Student: The target is adenylate kinase from Candidatus Doudnabacteria: MGLQKIIVFMGAPGSGKGTQTKLLSSKLGYEFFSTGELSREYAKQDSELGQKIKSIIDQGIILPIEIIRQIFIKKFESILNASGVILDGYPRTIEQVQLLEELMKKYNIQNILAVFLDADREKLVKRLLLRSELEKRADDDINAMTTRFDEYMTKTAPVKDYYERKGLLVHINGDQPIEAVQQEILEKIK

The starting design is a 64-residue minibinder: MKSSRRLSKKEKAEIAEEALKFFDQDPSFESPKEFYKKIKKRSGKDVARKALKIFLLIFFLLFN

Backbone model:
Amino acid sequence: MGLQKIIVFMGAPGSGKGTQTKLLSSKLGYEFFSTGELSREYAKQDSELGQKIKSIIDQGIILPIEIIRQIFIKKFESILNASGVILDGYPRTIEQVQLLEELMKKYNIQNILAVFLDADREKLVKRLLLRSELEKRADDDINAMTTRFDEYMTKTAPVKDYYERKGLLVHINGDQPIEAVQQEILEKIK
Amino acid sequence: MKSSRRLSKKEKAEIAEEALKFFDQDPSFESPKEFYKKIKKRSGKDVARKALKIFLLIFFLLFN
């Protein structure tokens, strides 16, 4: 009884990730939370912590581990009665992996799996070009975008490598009908 | 040769495909800068700035 399984959900935005996490959460009866949503909820609060979080996320910067500890631990402990949880947007750094592993040890949770939903990259790029998405975003700040790219390559990409080296990463073919993607996920997370 | 004109849909598609292949062959934090330099040498600064934006937008859609 209690939280037994953690699924870290990864993949490109156009891969159907949002649809699949909803379906999986409903099918398994698992809790779902997104650190992006959690951060935005805190950023709305009239508090010193909320104002600090708002400033950081407005800059496109990954939240420092000290702030993540304050909001993530509280949320994680609030869902300990669920049988499982699906995490989106966490962990994004090796420090965040270490925090998650500390909580897993504290609450005797050993079953974790990272699910990477592979998108058809060429099909996704074609869709974006046909729908003129690139023109709509042409005014984005190059400096901010470059900073976010640098942070991803130096801080976030190692997380995928970590789970892969541990044998905890499964790849799901996202170029299938929604139902077939769901069935592949269910089979591979057993 | 310089150009400040908007890129055509065909030009954007070609650059997008090129950016994807460029990143896949040598993924690193330096890839946007190296791609920019390649396009600047071929097509000038204005086209290279637009190509850099395309590179970064594709990246965020594929890796975010």

How does it sit?

Tutor: Binder helix 3 lays L56, L57, I58, F59, F60, L61, L62 and F63 against a largely hydrophobic surface, including target L124, V125, L128, M145, F149 and Y152. From helix 1, F23 touches target F149 and M153, while K12 and D24 form salt bridges with target E135 and R121. All structures and binding effects here are computed, and none has been tested experimentally.

Student: Round 1: rate K53R, in helix 3, as a change to binding.

Tutor: Neutral, by prediction. Lysine hydrogen-bonds to the backbone of target A138, and arginine bonds to that of D140 instead. One long, positive side chain seems to substitute for another. We keep the start as our working design.

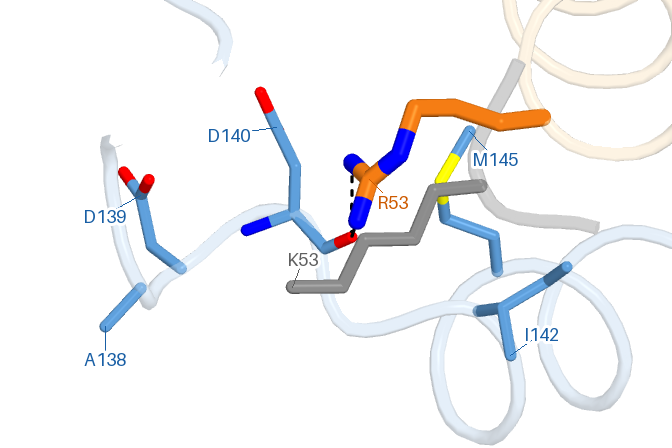
K53R beside target A138, D140 and I142, with the old side chain gray, the new one orange and target residues blue. Only one of the repeated predictions is pictured each time, with dashes for its possible hydrogen bonds; some don't hold up in repeat predictions, and the text doesn't count them.

Student: In round 2, is K53F+L62Y+F63I better, worse or the same?

Tutor: About the same, as modeled. F53 trades the hydrogen bond for packing against target L134, R137, I142 and M145. Y62 and I63 keep their predecessors' contacts with target L124 and Y152. Gains and losses may cancel, and nothing carries forward.

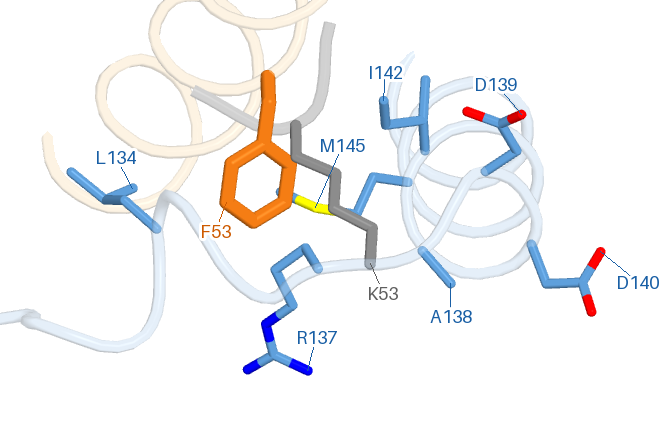
K53F among target L134, R137, I142 and M145.

Student: What does F63Y do to binding in round 3?

Tutor: Predicted binding barely changes, so F63 stays. Either ring rests on target Y152, and the added hydroxyl finds no evident partner.

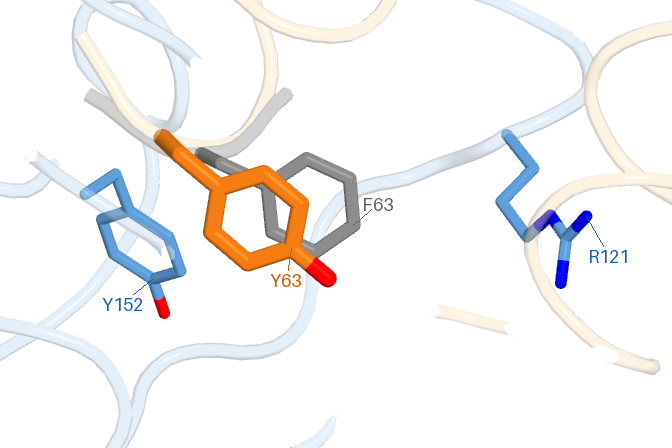
F63Y with target R121 and Y152.

Student: Rate round 4's P32F, in helix 2.

Tutor: Most likely neutral. Phenylalanine touches target F149 just as proline does, but the pose shifts. Helix 1 gains contacts while helix 3 loses some, including K53's hydrogen bond, perhaps an even trade. We keep proline.

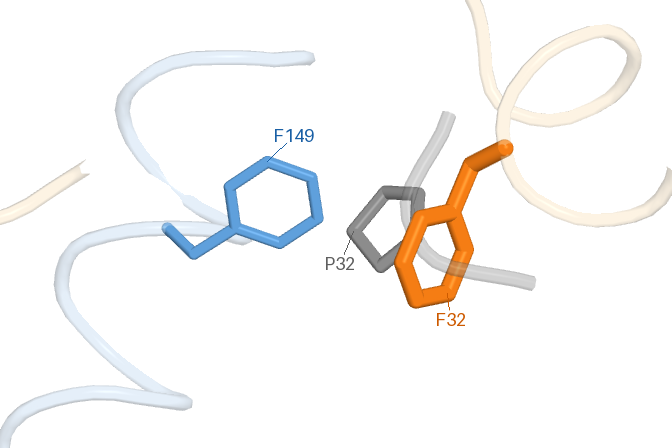
P32F near target F149, with the old binder laid onto the new pose.

Student: How does K9G+F23H+F59D compare in round 5?

Tutor: Worse, by prediction, and no reliable pose emerges, so it is dropped. K9, in helix 1, only grazes the target, but F23 and F59 both contact target F149. A carboxylate at that hydrophobic patch is a plausible problem, though no mutation is isolated.

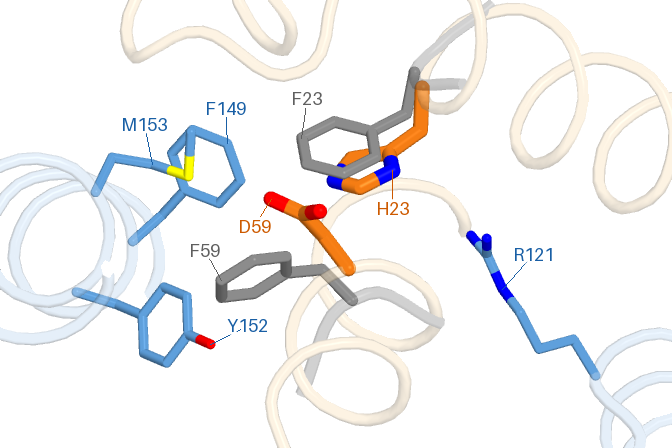
F59D and F23H, laid onto the earlier pose, near target F149, Y152 and M153.

Student: What follows from F63M in round 6?

Tutor: Essentially no change in expected binding. Methionine also packs against target Y152, suggesting that this contact needs hydrophobic bulk more than a ring. F63 remains.

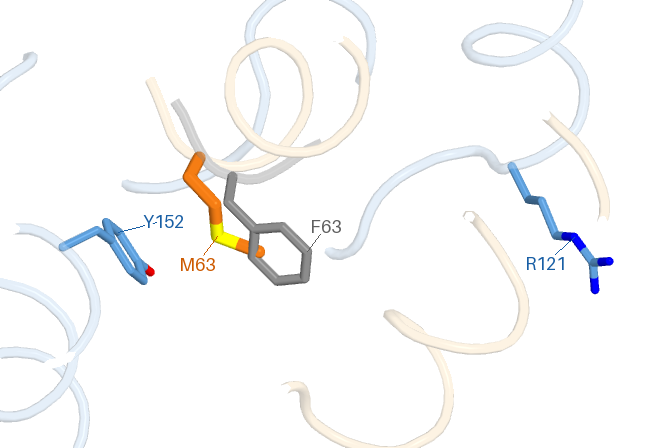
F63M beside target R121 and Y152.

Student: Rate K53A+F59Y+L62Q for round 7.

Tutor: Neutral in the prediction, and not adopted. A53 gives up the hydrogen bond but still touches target A138. Y59 preserves the aromatic packing on target F149 and Y152, and Q62 hydrogen-bonds to target R121 while staying against L124. Lysine at 53 looks dispensable in this combination.

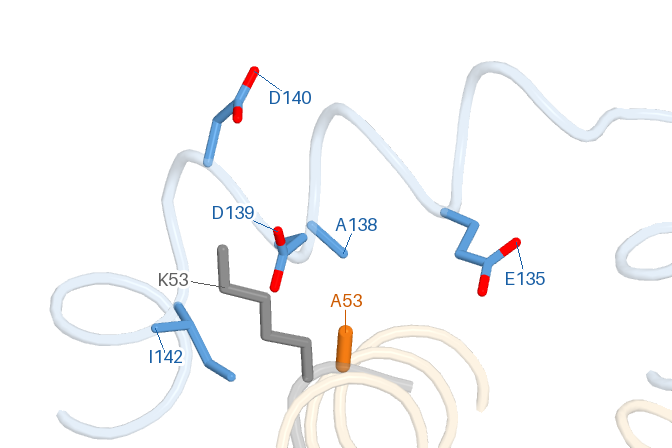
K53A near target A138, D139 and I142.

Student: Is round 8's D24S+P27A+F59V better, worse or the same?

Tutor: Predicted to be worse, with no dependable placement, so we discard it. Serine cannot keep D24's salt bridge to target R121, and valine offers target F149 and Y152 much less surface than F59. Loop residue P27 only brushes target M153. Any of these mutations could contribute.

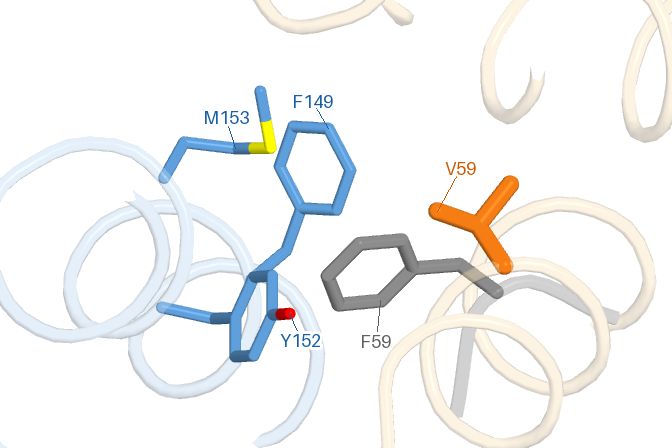
F59V with target F149, Y152 and M153.

Student: What consequence does F23Y+F55H+L56I have in round 9?

Tutor: Expected binding weakens, and the pose is again uncertain. All three original residues contact target F149, and L56 also meets M145. More polar rings and a differently branched side chain may fit this patch poorly, but their effects can't be separated. The start remains the working design.

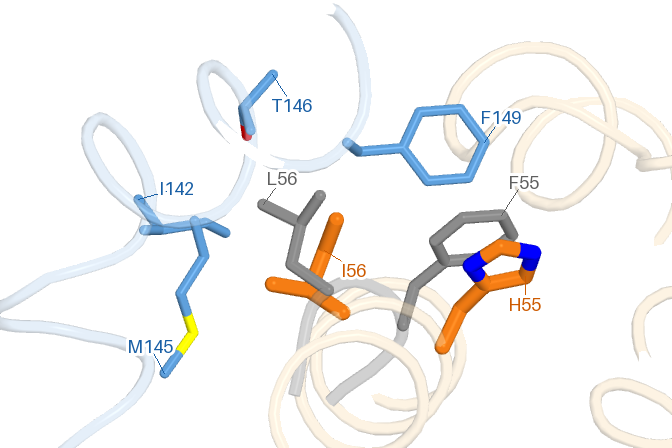
L56I and F55H near target M145 and F149.

Student: Round 10: rate L57Q, in helix 3.

Tutor: Strongly beneficial, by prediction. Leucine touches target L134, R137 and M145, whereas glutamine keeps only M145. Elsewhere, F23 gains a backbone hydrogen bond to target R121, loop residue D26 pairs with target K160 despite lying near D161, and K53 loses its bond to A138. A neutral polar group may suit the neighboring charged target loop, though the contacts don't fully explain the gain. This becomes the working design.

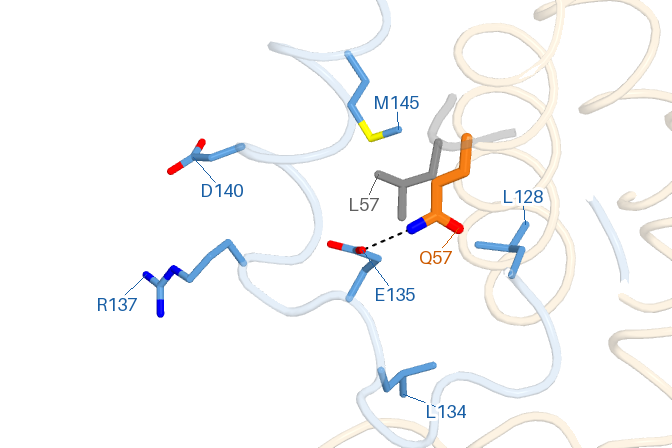
L57Q among target L134, R137 and M145.

Student: Is K12Y, in round 11, better or worse than that, or the same?

Tutor: Worse, as computed. Lysine now only skims target L129 and L134, while tyrosine packs against both and L128. Binder F29 loses target T154, but the contacts offer no clear explanation. We keep K12.

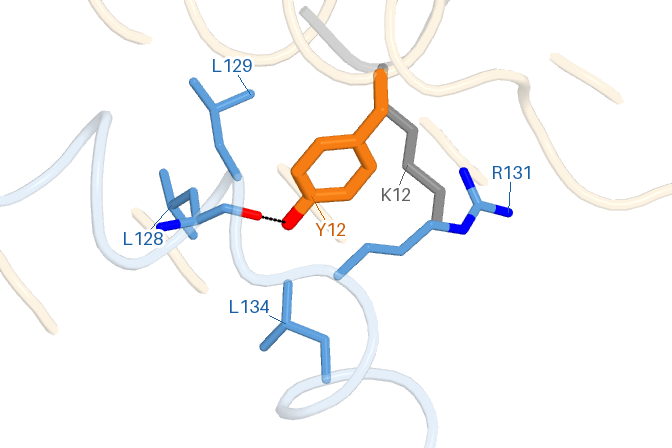
K12Y beside target L128, L129 and L134.

Student: What does K53R do on this working design, in round 12?

Tutor: Predicted binding stays about level. Here lysine bonds to the backbone of target K136 and forms a salt bridge with D141, while arginine makes only glancing contacts. Those bonds apparently add little, though K53 stays.

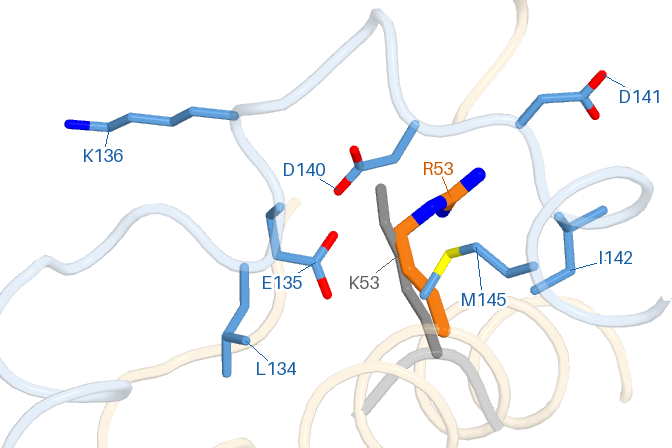
K53R near target K136, D141 and M145.

Student: Rate P32W+R49K+Q57D for round 13.

Tutor: Very harmful, the prediction says, and no trustworthy pose results. P32 sits on target F149, R49 in helix 3 pairs with target D139, and Q57 touches target M145. Tryptophan might crowd the first site, or aspartate might be repelled by the acidic target loop, but neither is isolated. None is kept.

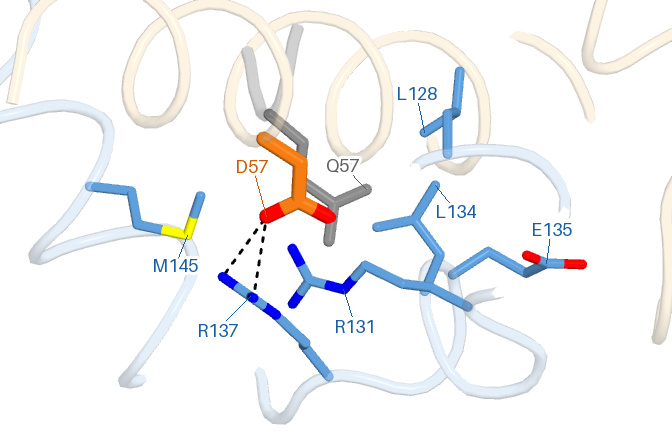
Q57D near target L134, E135, R137 and M145.

Student: Where does round 14's A13E+F23I+L62Y stand against the working design?

Tutor: Far worse in predicted binding, so it is set aside. E13, in helix 1, packs against target L129, which alanine hardly reaches. Y62 keeps target R121 and adds a backbone bond to target A12. I23, however, loses F23's bond to R121 and has no stable contact. Since L62Y is tolerated in round 2's combination, I suspect the other mutations more.

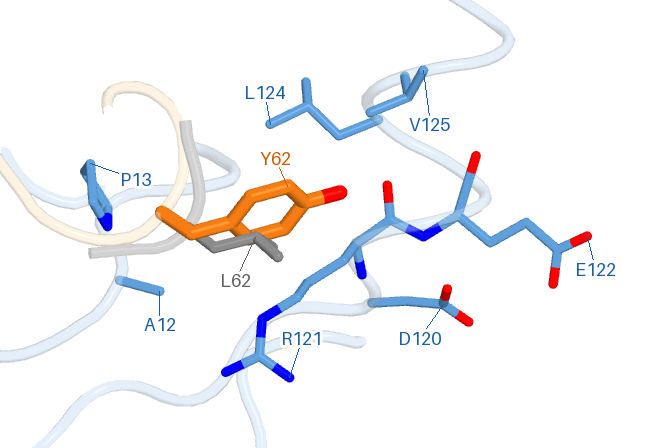
L62Y with target A12, R121 and L124.

Student: What does D24N+L61A+N64D do to binding in round 15?

Tutor: Predicted binding becomes much stronger. N64, at the chain's end, barely reaches the target, whereas D64 forms salt bridges with target R92 and R148 and packs on Y152. A61 gives up leucine's packing on target L124 and L128 but bonds backbone to backbone with target G14, perhaps because a smaller side chain allows a closer approach. N24 loses the salt bridge to target R121, and binder D26 takes it over. The credit belongs to the set, and all three enter the working design.

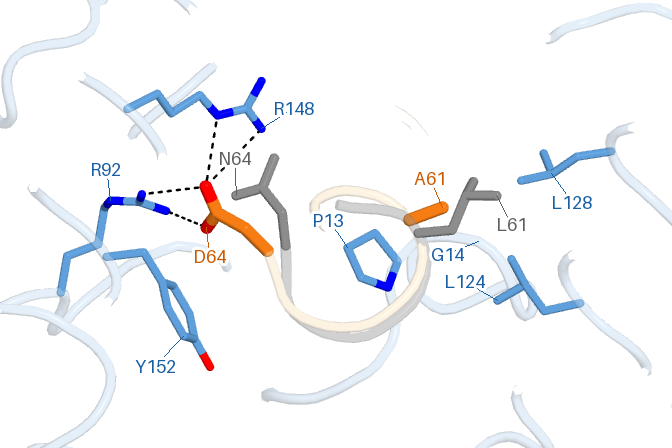
L61A and N64D among target G14, R92, L124, L128 and R148.

Student: Rate F23D for round 16.

Tutor: Very harmful, most likely. Aspartate replaces F23's backbone bond to target R121 with a salt bridge, but binder D26 loses its own bridge to that arginine. Binder K12 and A13 also lose their hold on target L134 and L129. The acids may compete, or the ring may help position helix 1. F23 stays.

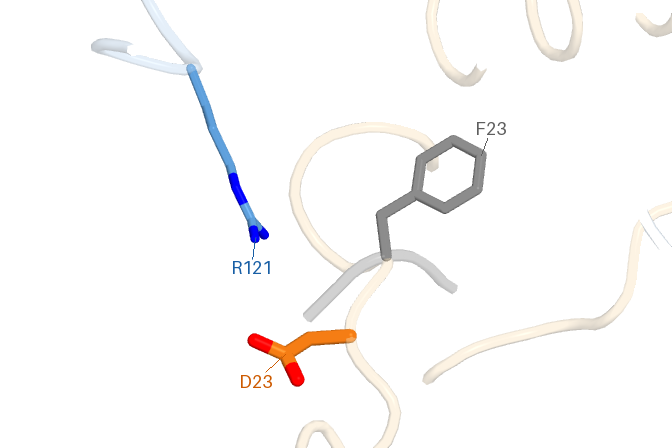
F23D beside target R121, with the old binder laid onto the new pose.

Student: In round 17, is K12L+A13E+I58V better, worse or the same?

Tutor: Worse, as modeled. L12 loses lysine's hydrogen bond to the backbone of target L134, and E13 touches target L129 as alanine does. The shorter V58 barely reaches target V125, where isoleucine packs. The D26 salt bridge and Q57's bond to the backbone of target E135 disappear too. No single cause can be assigned, and the set is dropped.

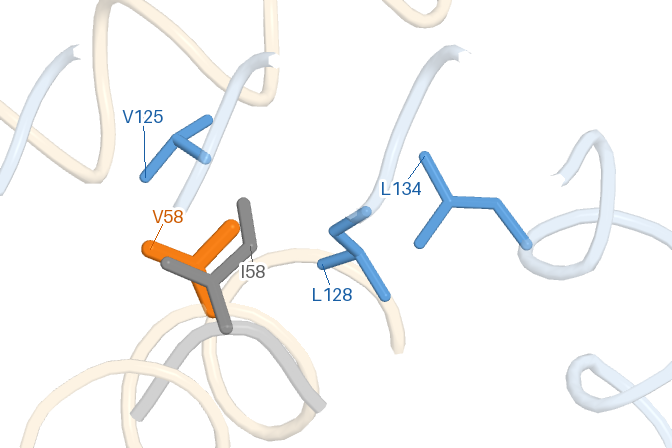
I58V near target V125, L128 and L134.

Student: What consequence does L62V have in round 18?

Tutor: Binding is expected to weaken, so L62 stays. Both side chains touch target R121 and L124, but binder K50 and I54 lose target E135, and A13 loses target L129. Valine is shorter and less comfortable in a helix, which may alter the seating, though the local contacts don't show why.

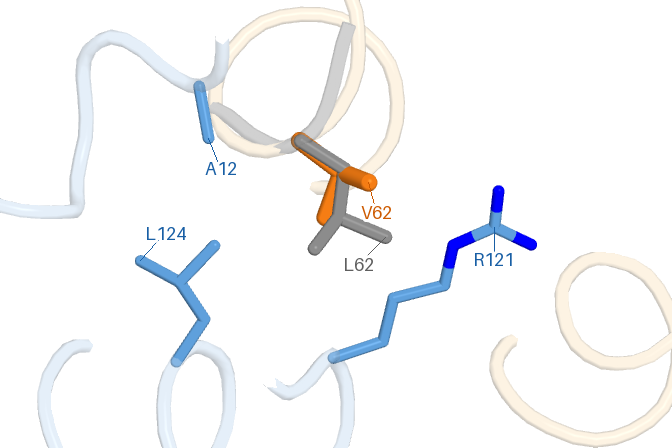
L62V with target A12, R121 and L124.

Student: Which design is best overall?

Tutor: The one from round 15, carrying D24N+L57Q+L61A+N64D. Its modeled interface is confident, and its predicted binding is far better than the start's.

Its sequence is: MKSSRRLSKKEKAEIAEEALKFFNQDPSFESPKEFYKKIKKRSGKDVARKALKIFLQIFFALFD

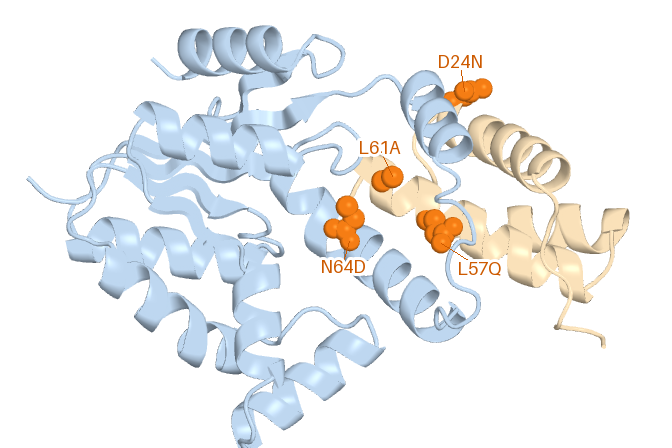
The final complex, with the target pale blue, the binder pale orange and side chains that differ from the start as orange spheres.

Student: So what does this target want from a binder?

Tutor: The predictions favor a hydrophobic helix face with well-placed polar partners around it. Binder L56, F59 and F60 cover target M145, F149 and Y152, while I58 and L62 meet target V125 and L124. Position 59 seems to prefer an aromatic ring, whereas 63 accepts several hydrophobic side chains and 53 is permissive.

Glutamine at 57 is the one gain traced to a single mutation, and in the final model it hydrogen-bonds to target D140 and the backbone of E135. N24, a small A61 and an acidic D64 are favored together, with D64 facing target R92 and R148 and D26 pairing with target R121.

Keep F23, since every variant replacing it fares worse in predicted binding, although only aspartate is tried alone. Avoid that mutation, tyrosine at 12 and valine at 62. Be wary of acids at 13, 57 and 59 and of valine at 58 or 59, which appear only in unfavorable combinations.